# Shaping a helical minibinder against a DUF5615 protein

The target, a DUF5615 domain-containing protein: MKIVRYSELGNHVREEMKGARWILLHQDELQDALGALMFAELDGVLVAVDHRGSIPDDGLWRRAVHLLLVSSDLDADEIRLKTGITKVVAGDDTSLEEHLW

The starting design, an 88-residue minibinder: GPEEREAAKEAIQELQDEFFEEDLEVQAQYKQKGISLNEMLEILYDFIQALKAHVRDFFQNGGDLQDLLQTLRDMWQEVMDAINAVLQ

Structure prediction before any mutation:
């Protein structure tokens, strides 16, 4: 399974994402990553976001994000219901990679 | 034929890349003005879904490539107008 990290992409974002099943991002990268998210939707790449640094916003997640990792003190089921994201995981001692499909 | 199909794919991809570059300019502006990421995602994702539908229809049902490209450009202009209206 090919996995791409947004933090490791160079200047050729779409080409570097080609054939990937997942792109992994940190919450702080989302505003800069809109172009990558557009290419992910166009090319059928799933999006995983590590959002453990803050409380997630309800609005954008259902359309752009397929896996969300949140801090262990948050209610993952509540967030999943509010956002519509396919999978939400709450955990501090884990990584996005452990929850991909 | 196969050559025309590949040329159409390349033209569509090149246009998508142009939209990407224009989107980068808009990102710089909305960061400065404090527009929420959610508003931008809703506008852009609605456009992406419509784009995918037009492209799918072109390859499934045939059509004129230049008419498709112009349709996509017109749709993108509507996106830019909507974003600029929010930025005002």
């Amino acid at each position: 399974m090919k996995i791409v990290r947004y933090s490791e992409l160079g200047n050729h974002v779409r080409e570097e994402m080609k054939g990937a099943r997942w792109i992994l991002l940190h919450q702080d990268e989302l505003q800069d990553a809109l172009g990558a998210l557009m290419f992910a939707e166009l090319d059928g790449v799933l999006v995983a976001v590590d959002h453990r640094g803050s409380i997630p916003d309800d609005g954008l997640w259902r359309r752009a994000v397929h896996l969300l990792l949140v801090s262990s003190d948050l209610d993952a089921d509540e967030i999943r219901l509010k956002t519509g994201i396919t999978k939400v995981v709450a955990g501090d001692d884990t990584s996005l990679e452990e929850h991909l499909w | 034929g196969p050559e025309e199909r590949e040329a159409a794919k390349e033209a569509i991809q090149e246009l998508q890349d142009e939209f990407f570059e224009e989107d980068l300019e808009v990102q710089a502006q909305y960061k400065q003005k404090g527009i929420s990421l959610n508003e931008m995602l809703e506008i852009l994702y609605d456009f992406i879904q419509a784009l995918k539908a037009h492209v799918r229809d072109f390859f499934q049902n045939g059509g004129d490539l230049q008419d498709l490209l112009q349709t996509l450009r017109d749709m993108w202009q509507e996106v830019m107008d909507a974003i600029n209206a929010v930025l005002q």

The site was a largely helical surface of the target, with a hydrophobic stretch of L34, M38, F39 and L42 bordered by the charged R14, D32, E41 and R63. The binder lay across it using helices 1 and 2. All structures and binding effects described here were computed, and none was measured in an experiment. Each step was compared with the working design, the best one up to that point. Mutations always refer to the binder.

## Helix 1 and the surface around F39

Step 1 was F20D, replacing a helix 1 phenylalanine that rested on the target's G35 and F39. The mutation was predicted to destabilize the complex severely, and no reliable binding pose emerged. Aspartate probably failed on two counts, removing a broad nonpolar surface and putting a charge where it would be costly to bury.

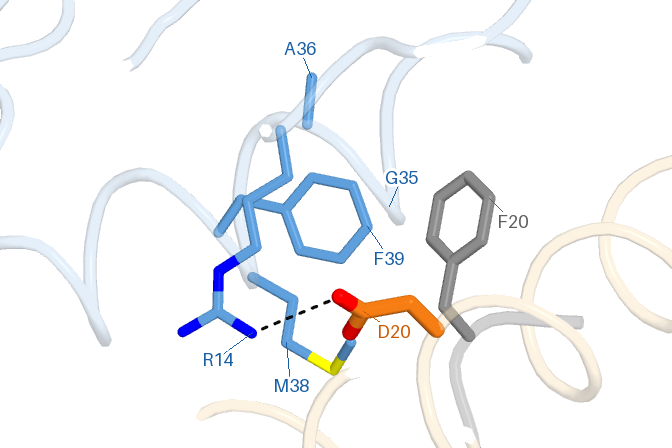
F20D beside target R14, G35, A36, M38 and F39, with the old side chain gray, the new one orange and target residues blue. These views use one predicted model apiece and draw its polar contacts as dashes; the description keeps to bonds found in a majority of the models.

Step 2 combined Q13K+Q16R+E42D. Q13 had grazed the target's R14, Q16 had hydrogen-bonded to R14 and leaned on L42, and E42 had formed a salt bridge with R63. Predicted affinity decreased. K13 found no steady partner, R16 paired with target D43 in place of R14, and the shorter D42 touched L60 but lost R63. Either lost polar interaction could have contributed.

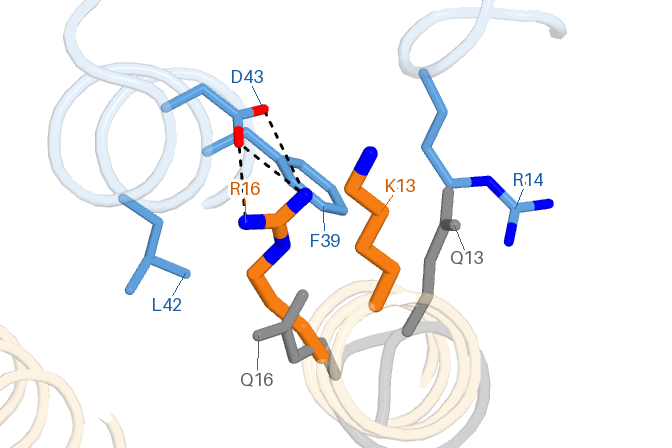
Q16R and Q13K near target R14, F39, L42 and D43.

Step 3 took Q16R alone, again changing the glutamine between target R14 and L42. This was a poorer predicted binder than the starting design. The arginine kept the L42 packing, hydrogen-bonded to that residue's backbone and formed a salt bridge with D43. These gains apparently did not repay losing the hydrogen bond to R14 and bringing another positive charge near it.

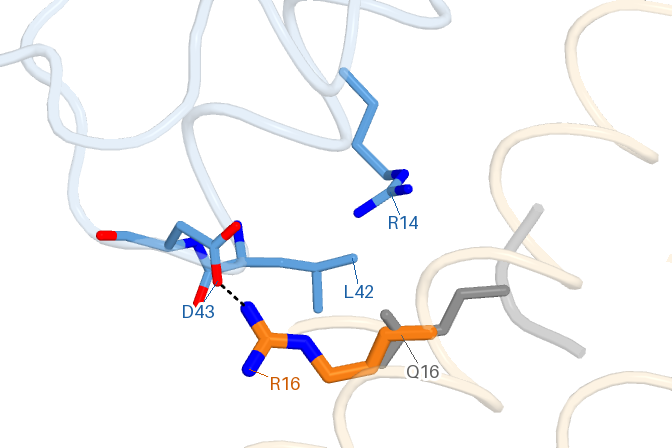
Q16R with target R14, L42 and D43.

In step 4, Q16W+Q49H replaced that same glutamine and one in helix 2 that hydrogen-bonded to target E41. The pair was predicted to weaken binding greatly, and the binder could not be placed with confidence. Bulky rings may have fitted poorly where flexible amides had served, though neither mutation could be blamed individually.

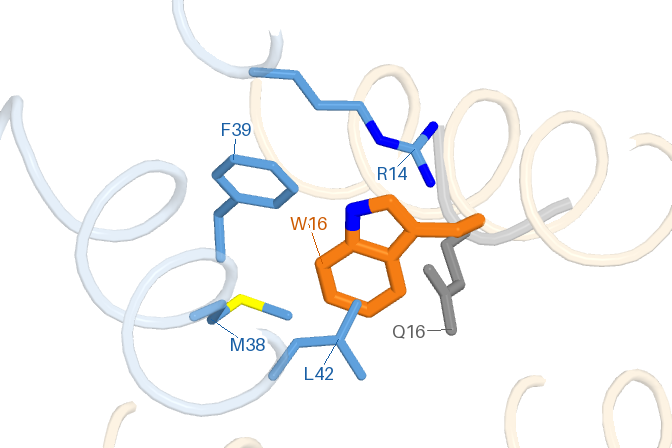
Q16W among target R14, M38, F39 and L42.

## Across the two-helix face

Step 5, N38H+M40V, moved to helix 2. N38 had hydrogen-bonded to target D57 and the L60 backbone while lying against G59 and L60; M40 only brushed L34. Predicted affinity was essentially unchanged, and the starting design stayed. H38 kept only the L60 packing, and V40 had no steady contact. The binder shifted, bringing its D17 to target K18 and its F19 to F39, which may have offset the lost hydrogen bonds.

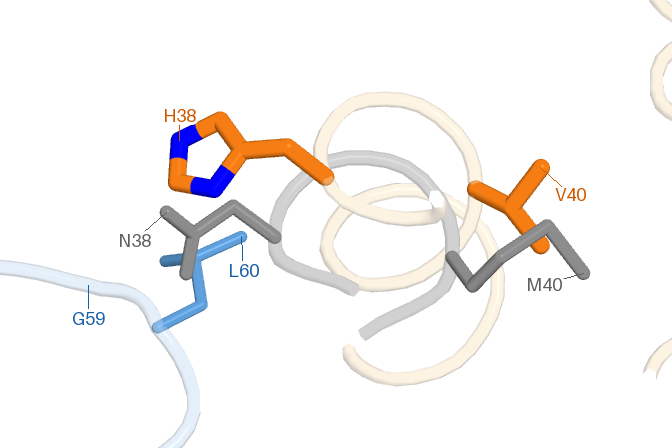
N38H and M40V, with target G59 and L60 drawn and the old binder laid onto the new pose.

Step 6 exchanged two aromatics through F20V+Y30F. F20 had covered target G35 and F39, and Y30 had lain against L34. The variant ranked worse. In a shifted pose, V20 touched R14 and F39, F30 had no stable contact, and the binder's Q16 lost its hydrogen bond to R14. Valine may have been too small for this spot, and it also favors helices less, but the second mutation clouded that reading.

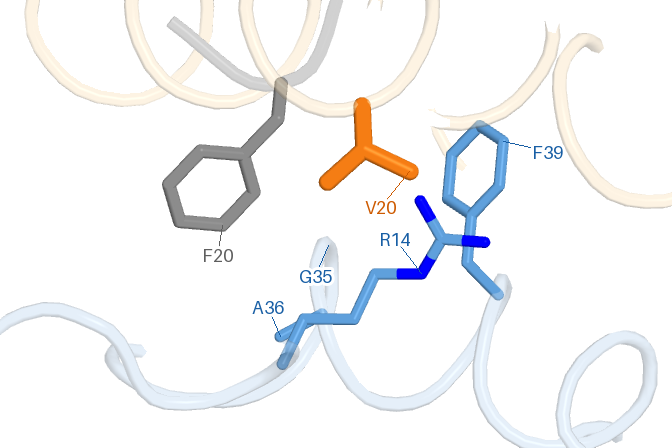
F20V beside target R14, G35, A36 and F39.

Step 7 was L51I, at a helix 2 leucine that only just reached target L42. It was predicted to strengthen binding and became the working design. I51 itself had no steady target contact, but the binder's F20 moved off G35 and onto M38 and L42, and Q13 settled against R14. The effect was presumably indirect, with the branched side chain adjusting how the helices sat together.

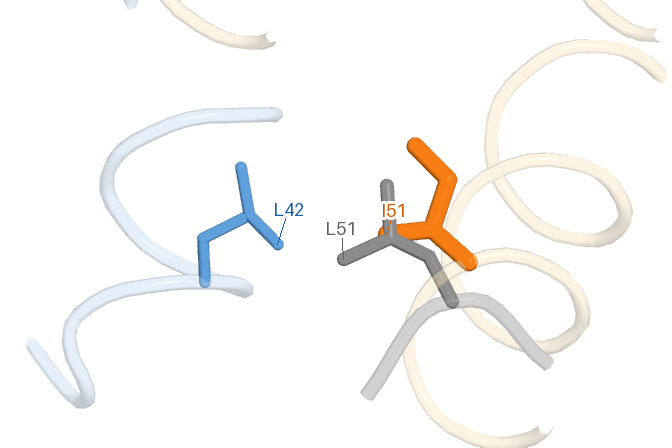
L51I next to target L42.

Step 8 introduced Q13Y+F20M+E42L. In the new working design, Q13 touched target R14, F20 lay across M38, F39 and L42, and E42 rested on L60. Predicted affinity fell. The pose moved, with Y13 packing on R14 and hydrogen-bonding to it through the backbone, while the binder's L42 stayed on L60. M20 met R14 and F39 but gave up target M38 and L42. A flexible methionine may have filled the space less well than a ring, although it was not tested alone.

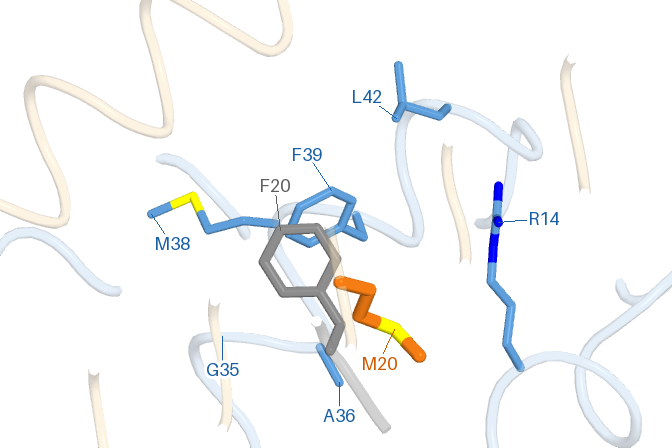
F20M with target R14, G35, A36, M38, F39 and L42.

Step 9, Q13D+L41M, changed the glutamine against target R14 and a leucine against L34. The result was a poorer predicted binder. D13 formed salt bridges with R14 and K18, and M41 extended from L34 to M38 and L60. However, D13 also sat close to the target's like-charged D43, and the binder's F20 slipped off M38 and L42. Repulsion and displaced packing plausibly outweighed the new contacts.

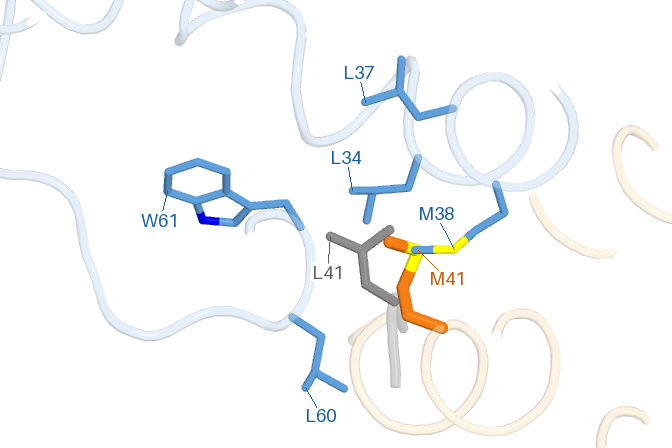
L41M among target L34, L37, M38, L60 and W61.

## The surfaces facing L60, M38 and G35

Step 10 was I35F+E42G. I35 sat in a loop without a steady target partner, and E42 lay on target L60. The pair was predicted to destabilize the complex markedly. F35 gained no contact, G42 scarcely reached L60 or R63, and in helix 1, E21 and L24 lost their hold on target F39 and L34. Glycine could have loosened helix 2, though the larger loop residue may also have interfered.

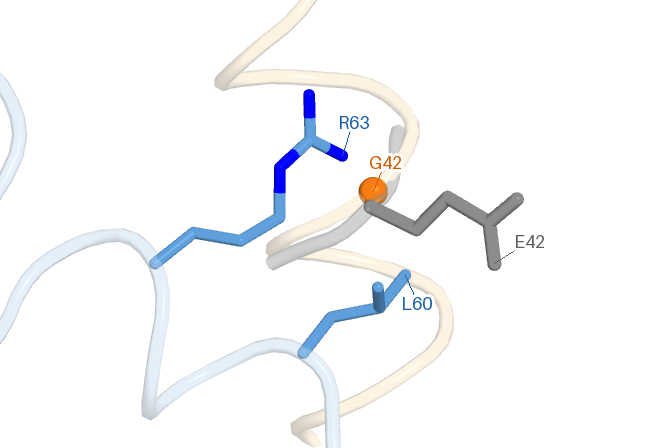
E42G near target L60 and R63.

Step 11, L44V, shortened a helix 2 leucine that packed against target L34 and M38. Predicted affinity decreased sharply. Valine kept M38 but lost L34, and the same E21 and L24 contacts disappeared. So large an effect from one conservative mutation suggested that leucine's reach and shape mattered in the hydrophobic center.

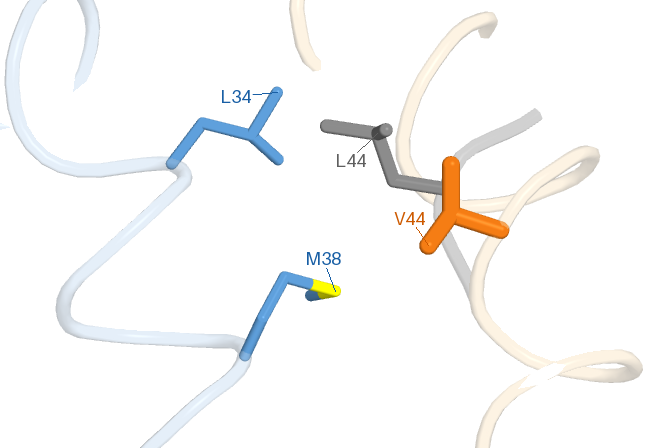
L44V against target L34 and M38.

Step 12 paired D23H+E42Q. D23, in helix 1, had no steady target contact, while E42 still rested on L60. This variant was predicted to stabilize the complex and replaced the working design. H23 packed on target G35 and F39, and Q42 only skimmed L60. The binder shifted so that D17 reached K18, F19 met F39 and F20 met R14, while Q16 lost its hydrogen bond to R14. Glycine leaves room for a ring to approach a helix closely, making H23 an attractive explanation, but removing negative charge at either position may also have helped.

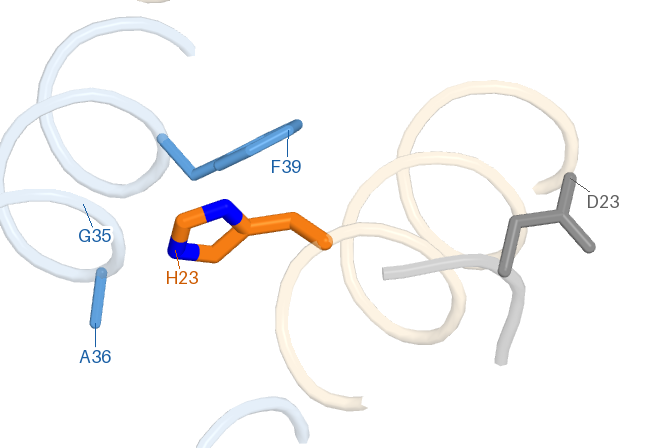
D23H by target G35, A36 and F39, with the old binder laid onto the new pose.

## The polar rim and the F39 patch

Step 13 was Q27R, at a glutamine that now hydrogen-bonded to the backbone of target D32. It was predicted to weaken binding. Arginine lay against D32 but formed neither that hydrogen bond nor a salt bridge. A nearby opposite charge was apparently no substitute for a well-placed amide.

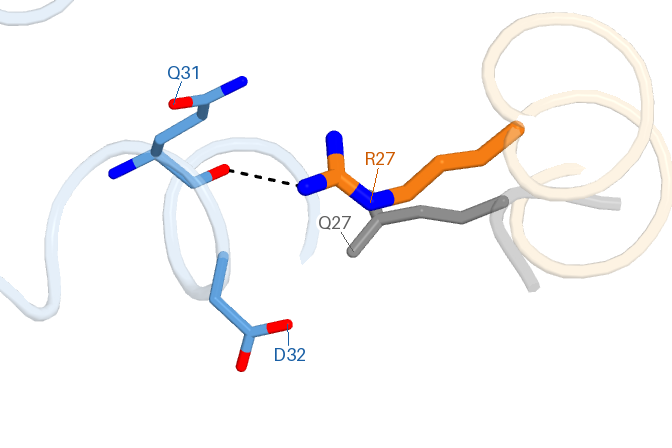
Q27R beside target Q31 and D32.

Step 14 made three mutations, F19M+Q27A+I51V. F19 had packed on target F39, Q27 had bound the D32 backbone, and I51 had come to touch L42. The variant ranked far worse. M19 and V51 kept their partners, but A27 had none, and the binder's unchanged L44 lost G35, M38 and F39. Trimming several supports at once may have unseated the central packing.

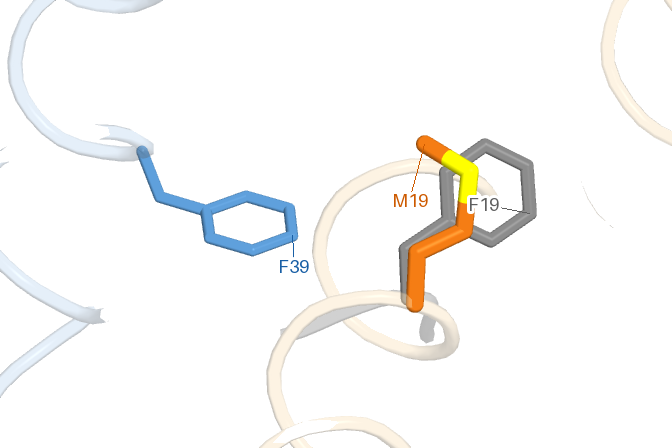
F19M next to target F39.

In step 15, Q13A+L44F changed a glutamine now resting on target K18 and the leucine covering G35, M38 and F39. Predicted affinity declined. Neither new side chain held a steady contact, and the binder's Y45 and W76 came away from target L60 and F39, respectively. Together with L44V, this hinted that position 44 needed a particular shape as well as hydrophobicity, although Q13A could have shared the cost.

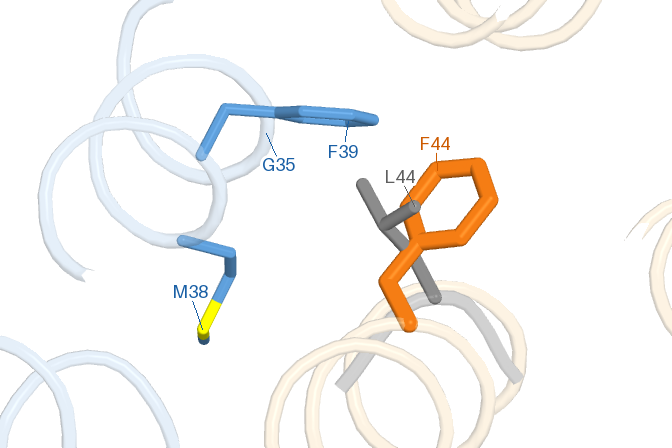
L44F with target G35, M38 and F39.

Step 16, D17T, replaced the aspartate that formed salt bridges with target R14 and K18. It gave a poorer predicted binder. Threonine only grazed R14, and no other contacts changed appreciably. The simplest inference was that this basic patch needed a negative partner.

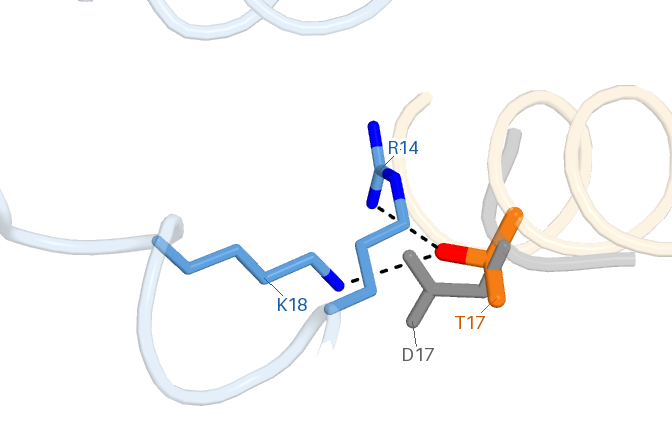
D17T facing target R14 and K18.

Step 17 was N38D+I51L+E78A. By now N38 had no steady target contact, nor did E78 in helix 3, while I51 touched target L42. Predicted affinity increased, and this became the working design. The restored L51 still touched L42, and D38 and A78 made no stable contacts, so the interface offered no clear explanation. Effects on the binder's own helices were possible. The earlier advantage of isoleucine may have depended on the earlier pose, or the other mutations may have masked its loss.

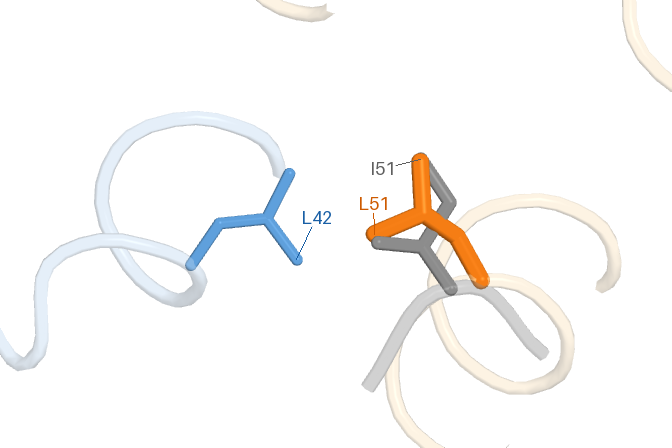
I51L beside target L42.

Step 18 combined Q13R+F20L+H23F. Q13 had touched target K18, F20 had spanned V13, R14, A36 and F39, and H23 had covered G35 and F39. Predicted binding was about level, so the working design was retained. R13 brushed D43, L20 kept all of the old partners except V13, and F23 kept only G35. Leucine thus seemed to supply enough nonpolar bulk at position 20, at least in this combination.

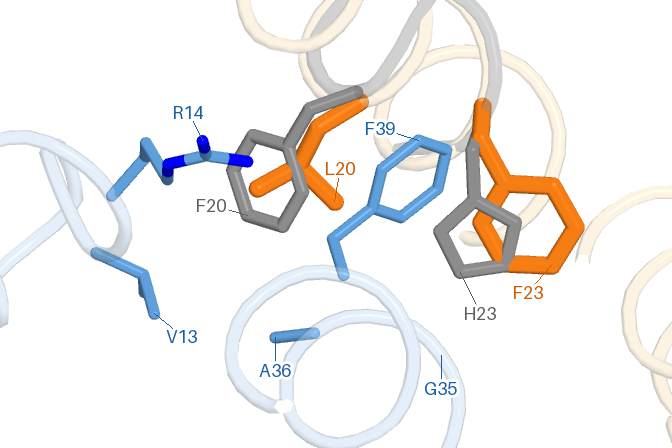
F20L and H23F with target V13, R14, G35, A36 and F39.

## The assembled interface

The best design came from step 17 and carried D23H+N38D+E42Q+E78A relative to the start, with position 51 back to leucine. It was a far better predicted binder than the starting design, and its interface was modelled with confidence.

Its sequence: GPEEREAAKEAIQELQDEFFEEHLEVQAQYKQKGISLDEMLQILYDFIQALKAHVRDFFQNGGDLQDLLQTLRDMWQAVMDAINAVLQ

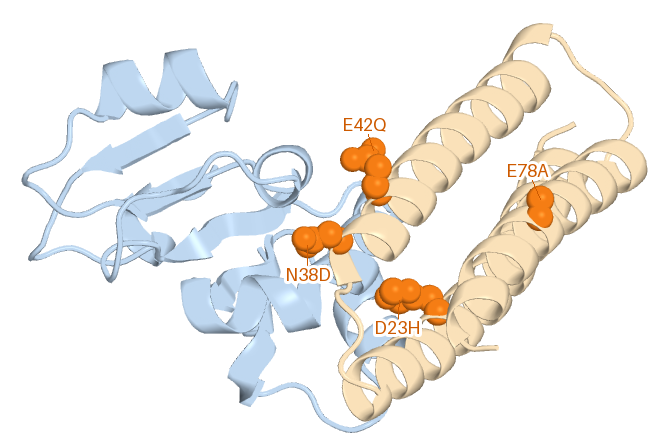
The whole final complex, with the target pale blue, the binder pale orange and side chains that differ from the start shown as orange spheres.

The predictions favored a hydrophobic center built around the target's G35, M38, F39 and L42. Binder position 20 needed a sizeable nonpolar side chain, with phenylalanine retained, leucine tolerated in one combination and aspartate strongly disfavored. Position 44 preferred leucine to the smaller and larger alternatives tried. F19, H23 and W76 completed the enclosure of F39, while the binder's L41, Y45, I48 and L51 covered the surface from L34 and L60 to L42. Several of these were never varied, so their roles rested on modelled contacts alone.

At the rim, the predictions favored an acid at binder position 17 facing R14 and K18, and glutamines at 16 and 27, against target L42 and the D32 backbone. Binder lysines 31 and 52 paired with D32 and E41. They argued against arginine at 16 or 27 and, less certainly, against glycine within helix 2 or an acid close to target D43. Above all, they favored keeping the central packing intact, since extra salt bridges did not by themselves make a better predicted binder.